User: The target is a DinB family protein from Halalkalibacter oceani.

Target sequence: MALVPFSYARKAILQVVTSIDEDKLDFVPAGFANSIRWNVGHLLVIADRNLRHAANYQPVVPDHYTSFFDMGTAPAQWTDEPPSTADLIKYAEAQLEAVERISANGCDLPLAKTFNLRGTTFTTLSDLLGFLSYHEGLHLGACKLIKKNAGA

Starting nanobody, numbered sequentially along the chain: QVQLVESGGGLVQAGGSLRLSCAVSGRTLDIGFMGWFRQAPGKEREFVATIAWEVGNALYADSVKGRFTISRDTAKNMVFLQMNSLKIEDTALYYCAVGFDFHPLYLFSAEEYDYWGQGTQVTVSS

Predicted structure:
């Protein structure tokens, strides 16, 4: 079931967040554009946006998160305090619970709204969760590299 | 099968302004980021600005923040760089670049961009 990889990936990134010192969540290695905090927030924003295509999904992430974490943002440009670690964890868990609820009767269900991304058509919840699990994996990899560079 | 053509360079006095344009042709459906880099004589090519194509969010090198603005027109496949309050140290050959990676680790590095224009010269005089 496509839910299992998504849940696994979400839990893995939360383990990285809880295993590193708070003052290192905002570290940006030389040559990198972003931080662990940014990568976690980015996962939430992108997942919330794409999950709007699923039937019965209610967005979980506060709207203002896009100004911090959308594609083309970076910690170096933040003019206000970013969302706290506690809030990021809270919404990451709430979003996983929301995904679990819409998946309760299986993932073969059609999306409420099909969409195309880079020439690939997404028609089922399983297609969408597969993509989101891939996306989680990319940003988990980035977080592991940042953590290694931070000496944590 | 991507071509980028810059225009708008020239000679300008310090404190002046210029607007650079870059037209993109060929493969344009899956652009991730478009950026501007510059290279002064005897120096390495350096990052100036980049824009996330779909959403329009922009990032800038510290040396140009507040003076330069990157923008794009997705209907015309163009990217622009508005350069205000120009300084002598802004003198360089300015390159437009396009990247197809949606999740680049090193967004400020030239390596993350797949195709490049020929460059347009900007010369700032005292």
């Amino acid at each position: 079931m496509a839910l299992v990889p998504f849940s696994y990936a979400r839990k893995a990134i939360l383990q990285v967040v809880t295993s590193i010192d708070e003052d290192k969540l905002d570290f940006v290695p030389a040559g990198f554009a972003n931080s662990i905090r940014w990568n976690v927030g980015h996962l939430l924003v992108i997942a919330d946006r794409n999950l709007r295509h699923a039937a019965n999904y209610q967005p979980v992430v506060p709207d203002h998160y896009t100004s911090f974490f959308d594609m083309g943002t970076a910690p170096a440009q933040w003019t206000d305090e970013p969302p706290s670690t506690a809030d990021l964890i809270k919404y990451a868990e709430a979003q996983l619970e929301a995904v679990e609820r819409i998946s309760a009767n299986g993932c073969d269900l059609p999306l409420a709204k099909t969409f195309n991304l880079r020439g690939t058509t997404f028609t089922t919840l399983s297609d969408l969760l597969g993509f989101l699990s891939y996306h989680e994996g990319l940003h988990l990899g980035a977080c592991k590299l940042i953590k290694k560079n931070a000496g944590a | 099968q991507v071509q980028l053509v810059e225009s708008g360079g020239g000679l300008v006095q310090a404190g002046g302004s210029l607007r650079l344009s870059c037209a993109v042709s060929g493969r344009t459906l899956d652009i991730g980021f478009m950026g501007w880099f510059r290279q002064a004589p005897g120096k390495e090519r350096e990052f100036v600005a980049t824009i996330a194509w779909e959403v329009g969010n922009a990032l800038y090198a510290d040396s140009v923040k507040g003076r330069f603005t990157i923008s794009r027109d997705t209907a015309k496949n163009m990217v622009f760089l508005q350069m205000n309050s120009l300084k002598i140290e802004d003198t360089a050959l300015y390159y437009c670049a396009v990247g197809f990676d949606f999740h680049p680790l090193y967004l400020f590095s030239a390596e993350e961009y797949d195709y490049w224009g020929q460059g347009t010269q900007v010369t700032v005089s005292s």

Advisor: Every structure and binding outcome discussed here is a computational prediction, not a measurement.

User: What does L59F+F100Y do to the binder? Its L59, in CDR2, rests against target G72, T73, A74 and Q77, and F100, in CDR3, grazes target R118.

Advisor: The pair is predicted to weaken binding greatly. No reliable complex emerges. Phenylalanine may be too bulky at 59, but either swap could be responsible.

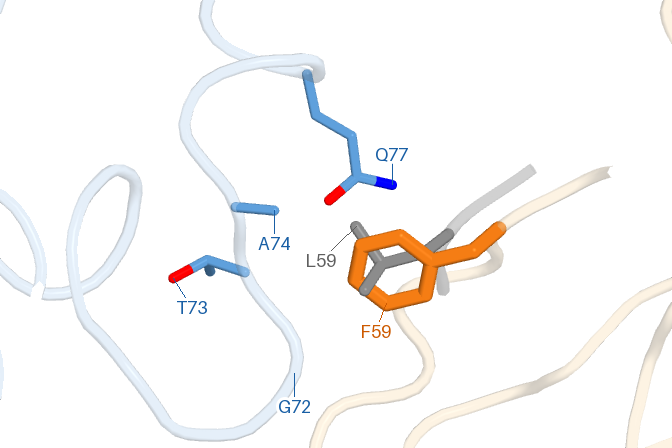
L59F beside target G72, T73, A74 and Q77, with the old side chain gray, the new one orange and target residues blue. In every panel, a dashed line is a polar contact in that particular model; the text counts only contacts that most of the models share.

User: What about A52S? This CDR2 alanine lies against target M71.

Advisor: The variant is far less likely to bind, by the model. Its placement is uncertain, but a polar hydroxyl plausibly sits poorly beside the greasy methionine.

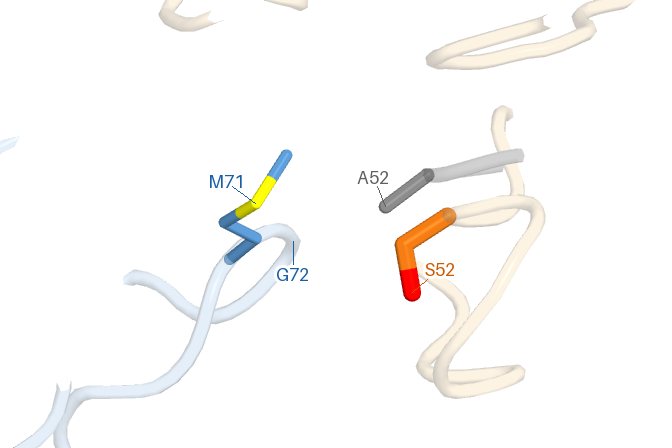
A52S with target M71 and G72.

User: In A58P+F100D+L107I, the backbone of CDR2's A58 starts out hydrogen-bonded to target Q77, while CDR3's F100 and L107 brush target R118 and A33, respectively. What happens?

Advisor: These swaps are predicted to be very damaging, and leave no dependable contacts. Proline removes the backbone NH and restricts the chain's shape, which could disturb the bond to Q77, though its effect is not isolated.

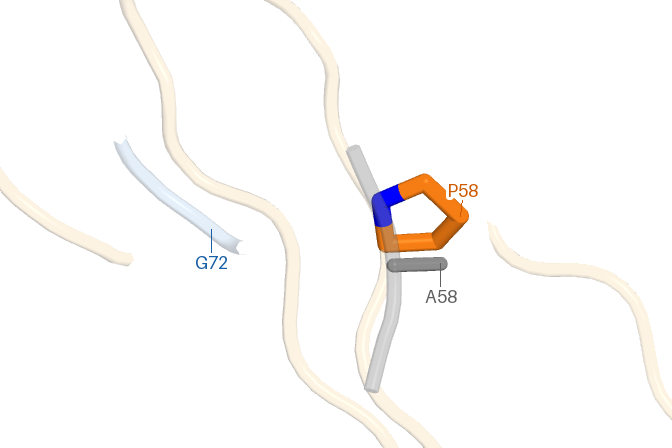
A58P near target G72.

User: And N57E? In CDR2, N57 hydrogen-bonds to the backbone of target M71 and leans on G72.

Advisor: This swap is predicted to weaken binding sharply. The model finds no convincing arrangement. Asparagine can donate a hydrogen bond to a backbone carbonyl, while the longer, charged glutamate cannot, which may explain the loss.

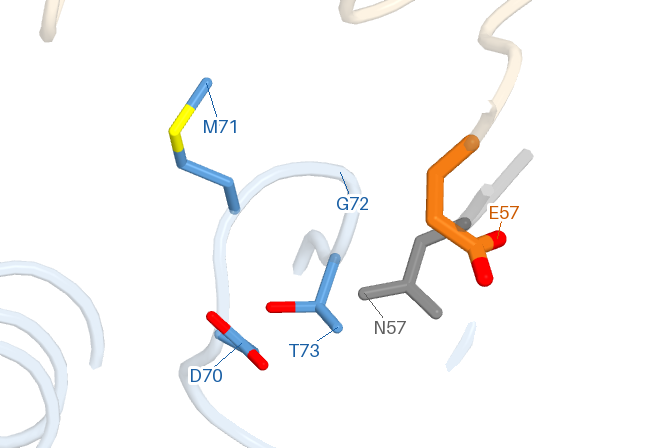
N57E with target D70, M71, G72 and T73.

User: How does V55L+L59N+L107R fare? CDR2's V55 contacts target M71, L59 covers target G72 to A74 and Q77, and L107 skims target A33.

Advisor: By the model, it is much less likely to bind. With no trustworthy structure, the cause is unclear. Lost nonpolar contact at 59, crowding at 55 and the new charge at 107 are all candidates.

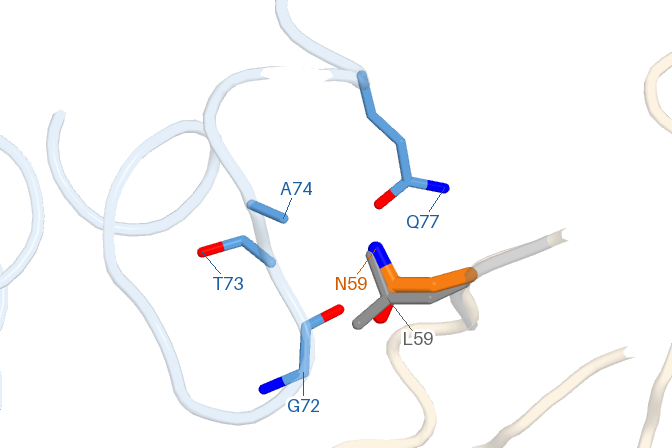
L59N, laid onto the earlier design's pose, with target G72, T73, A74 and Q77.

User: What if L59Y alone replaces the leucine on that target patch?

Advisor: It is predicted to be highly damaging, with no settled binding position. An aromatic ring is probably too large or rigid to lie where leucine does.

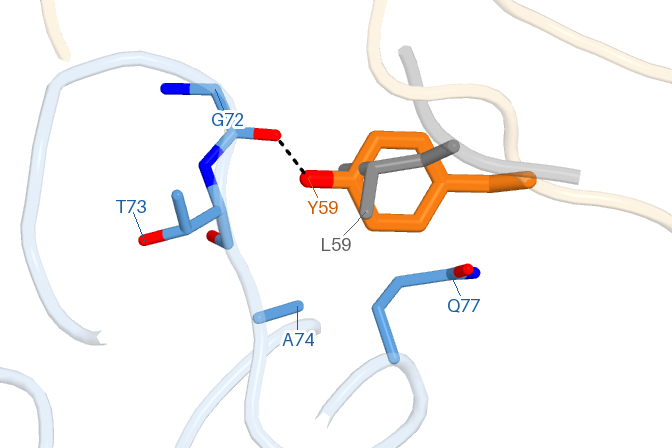
L59Y facing target G72, T73, A74 and Q77.

User: What of A58L, at the alanine whose backbone bonds to target Q77?

Advisor: The swap is predicted to weaken binding severely. No credible complex forms in the model. Leucine retains the same backbone groups, so the starting contacts do not explain this.

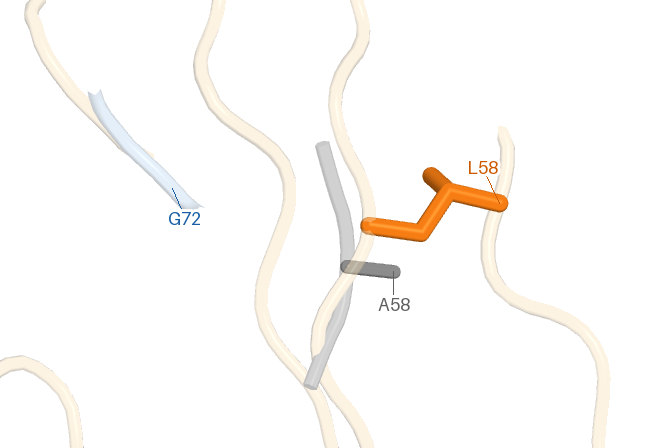
A58L next to target G72.

User: And L59V, shortening the side chain that meets target G72 to A74 and Q77?

Advisor: This variant is far less likely to bind, by the model, which cannot place it reliably. Since both valine and tyrosine fare badly on their own, the patch seems to need leucine's particular reach and shape.

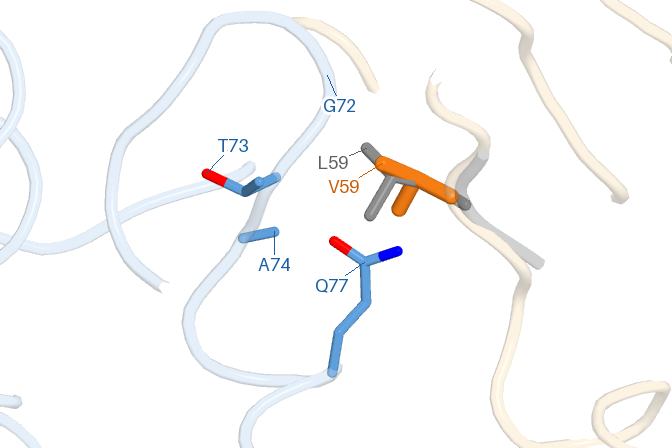
L59V alongside target G72, T73, A74 and Q77.

User: In CDR3, L105 sits against A142 on a target helix. What does L105P do?

Advisor: It is predicted to weaken binding. P105 only grazes target N34 and A142. Binder D30 and F100 gain hydrogen bonds to target R118, but these apparently do not make up for the lost hydrophobic contact or a stiffer loop.

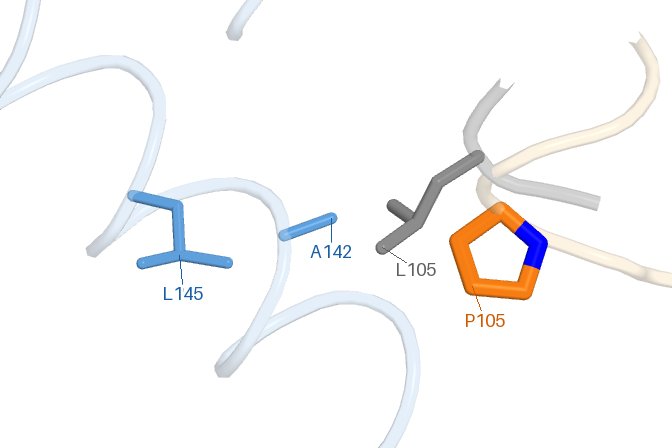
L105P with target A142 and L145.

User: How about A58G+F108I? A58 has its backbone bond to target Q77, and CDR3's F108 rests on target A33.

Advisor: The combination is predicted to be damaging. G58 loses that bond and just brushes target G72, while I108 makes only faint contact with target G31, F32 and A33. Binder F33 and F102 let go of target G72 and M71, respectively, although binder D30 gains a backbone bond to R118. A floppier CDR2 and a smaller side chain at 108 may both contribute.

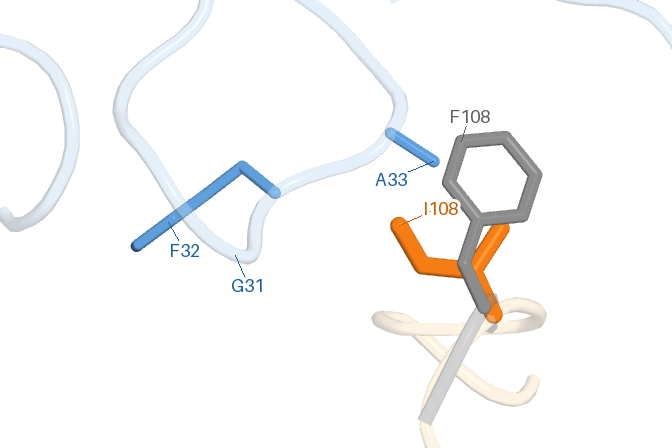
F108I beside target G31, F32 and A33.

User: F102M+H103F+L105I changes CDR3, where F102 touches target M71 and R118, H103 touches target H135 and L138, and L105 touches target A142. What is the result?

Advisor: The variant is predicted to be tolerated, with about the same standing as the start, which remains the running best. M102 meets target L117 and R118, F103 adds target F131, and I105 adds target F32. Hydrogen bonds appear from binder D30 and F100 to R118, and from binder K65 to target A76. These gains may be offset by position 102 leaving M71.

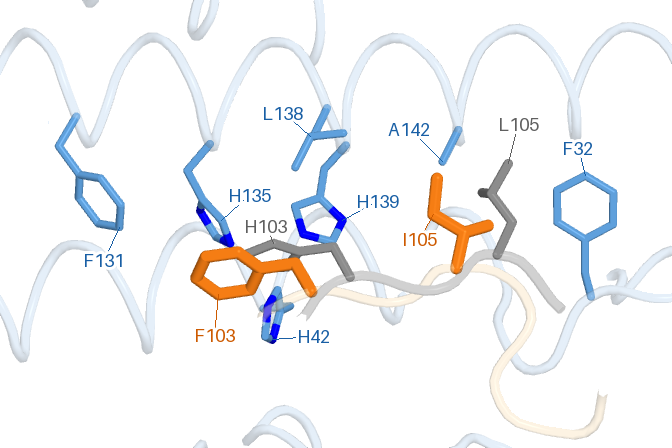
H103F+L105I among target F32, F131, H135, L138 and A142.

User: And D30K+F102S+L107F? CDR1's D30 lightly touches target R118, F102 lies against M71 and R118, and L107 grazes target A33.

Advisor: Together they are predicted to weaken binding greatly. No firm interface is modelled. Lysine may repel R118, and serine gives up the ring's broad contact, but the swaps cannot be judged separately.

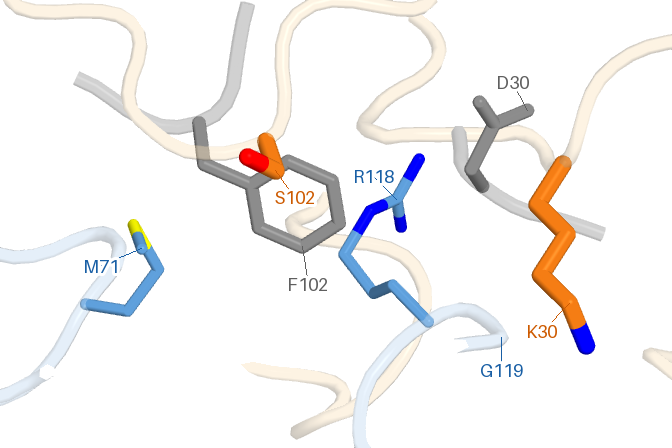
F102S+D30K with target M71, R118 and G119.

User: What does V55T+F100E+F102D do? V55 contacts target M71, F100 brushes target R118, and F102 touches both.

Advisor: It is predicted to strengthen binding and becomes the running best, with all three swaps carried forward. T55 hydrogen-bonds to the M71 backbone, E100 makes a backbone hydrogen bond with R118, and D102 forms a salt bridge with R118. Binder H103 and L105 also reach target H139 and F32, respectively. Threonine adds a hydroxyl at about valine's size, and acids complement arginine, so any of the swaps may help.

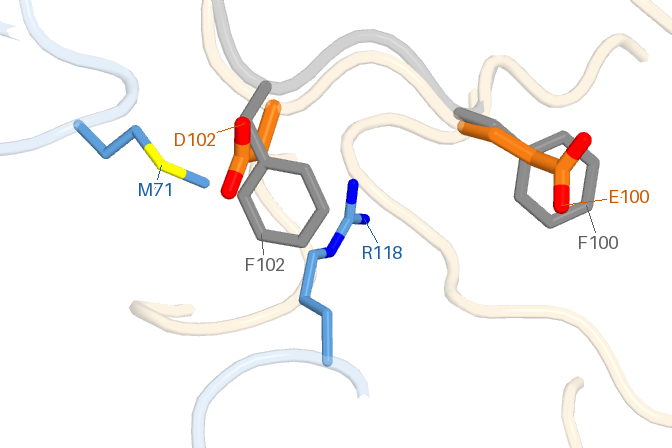
F102D+F100E with target M71 and R118.

User: From there, what about N57F+D102E+H103A? N57 bonds to the target M71 backbone, D102 pairs with R118, and H103 hydrogen-bonds to target H135 while touching L138 and H139.

Advisor: This variant is much less likely to bind than the running best, by the model. Its contacts are uncertain. F57 cannot make asparagine's side-chain bond and A103 probably leaves a gap, though the longer acid at 102 could matter too.

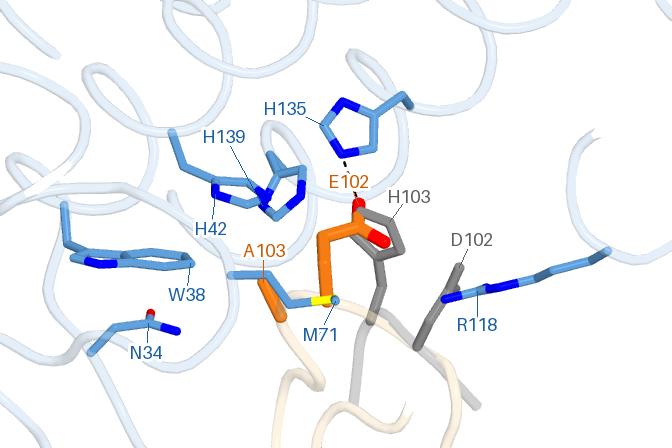
H103A+D102E amid target M71, R118, H135 and H139.

User: And D102M+H103F, replacing the aspartate paired with target R118 and the histidine bonded to target H135?

Advisor: The pair is predicted to be advantageous, and both swaps join the running best. M102 lies along R118 without a salt bridge. F103 loses the hydrogen bond but contacts target M71, H135, L138 and H139, while binder F33 leaves M71. Nonpolar burial may outweigh the lost polar bonds. The same two residues bring no clear gain alongside L105I in the starting design, so context seems to matter.

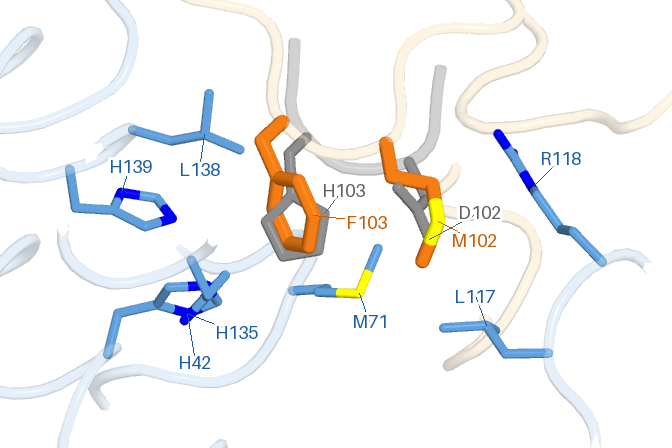
H103F+D102M with target M71, R118, H135, L138 and H139.

User: What does M102F do, given that M102 rests against target R118?

Advisor: It is predicted to strengthen binding, giving a new running best. F102 contacts target M71 instead, and binder F103 shifts from target H135 to A142. Binder D30 and A58 gain backbone bonds to target R118 and Q77, respectively, while T55 loses its packing against M71 but keeps its hydrogen bond. The ring probably suits the methionine surface better than a flexible chain does.

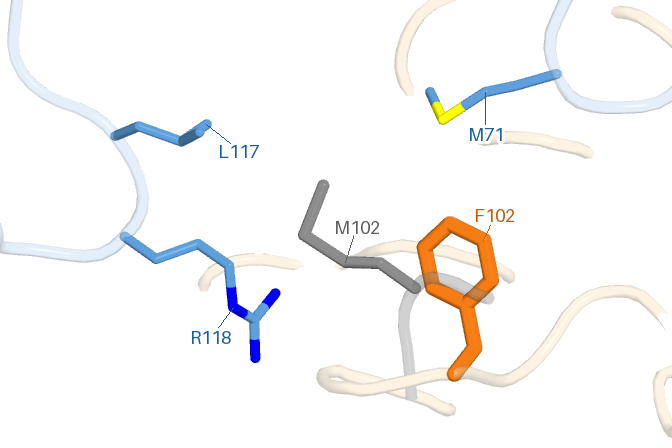
M102F near target M71, L117 and R118.

User: Which design is best overall, and what does this target want?

Advisor: The best design is: QVQLVESGGGLVQAGGSLRLSCAVSGRTLDIGFMGWFRQAPGKEREFVATIAWETGNALYADSVKGRFTISRDTAKNMVFLQMNSLKIEDTALYYCAVGEDFFPLYLFSAEEYDYWGQGTQVTVSS

It carries V55T+F100E+H103F, with position 102 back at phenylalanine. By the model, it is far more likely to bind than the start, and its interface is predicted with confidence.

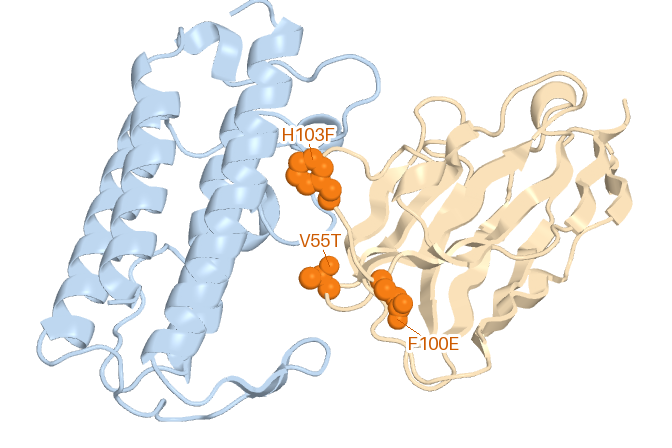
The final complex, with the target pale blue, the binder pale orange and the side chains that differ from the start as orange spheres.

The predictions favor a CDR2 closely fitted to the target's M71 to A74 loop and Q77: a small nonpolar A52, compact hydrogen-bond donors at 55 and 57, alanine at 58 and leucine at 59.

In CDR3 they favor mostly hydrophobic side chains. F102 covers target M71, F103 meets target L138, A142 and L145, and P104 sits against target W38 and H139. L105 spans target F32, A142, L145 and I146, while Y106 and F108 lie on the loop around target F32. Binder D30 and E100 make backbone bonds with target R118, though the value of their charge is not isolated.

The predictions argue against serine at 52, glutamate at 57, leucine at 58, tyrosine or valine at 59, and proline at 105. Shrinking the rings at 103 or 108 and placing lysine near R118 also look unfavorable, but only on the evidence of combined swaps.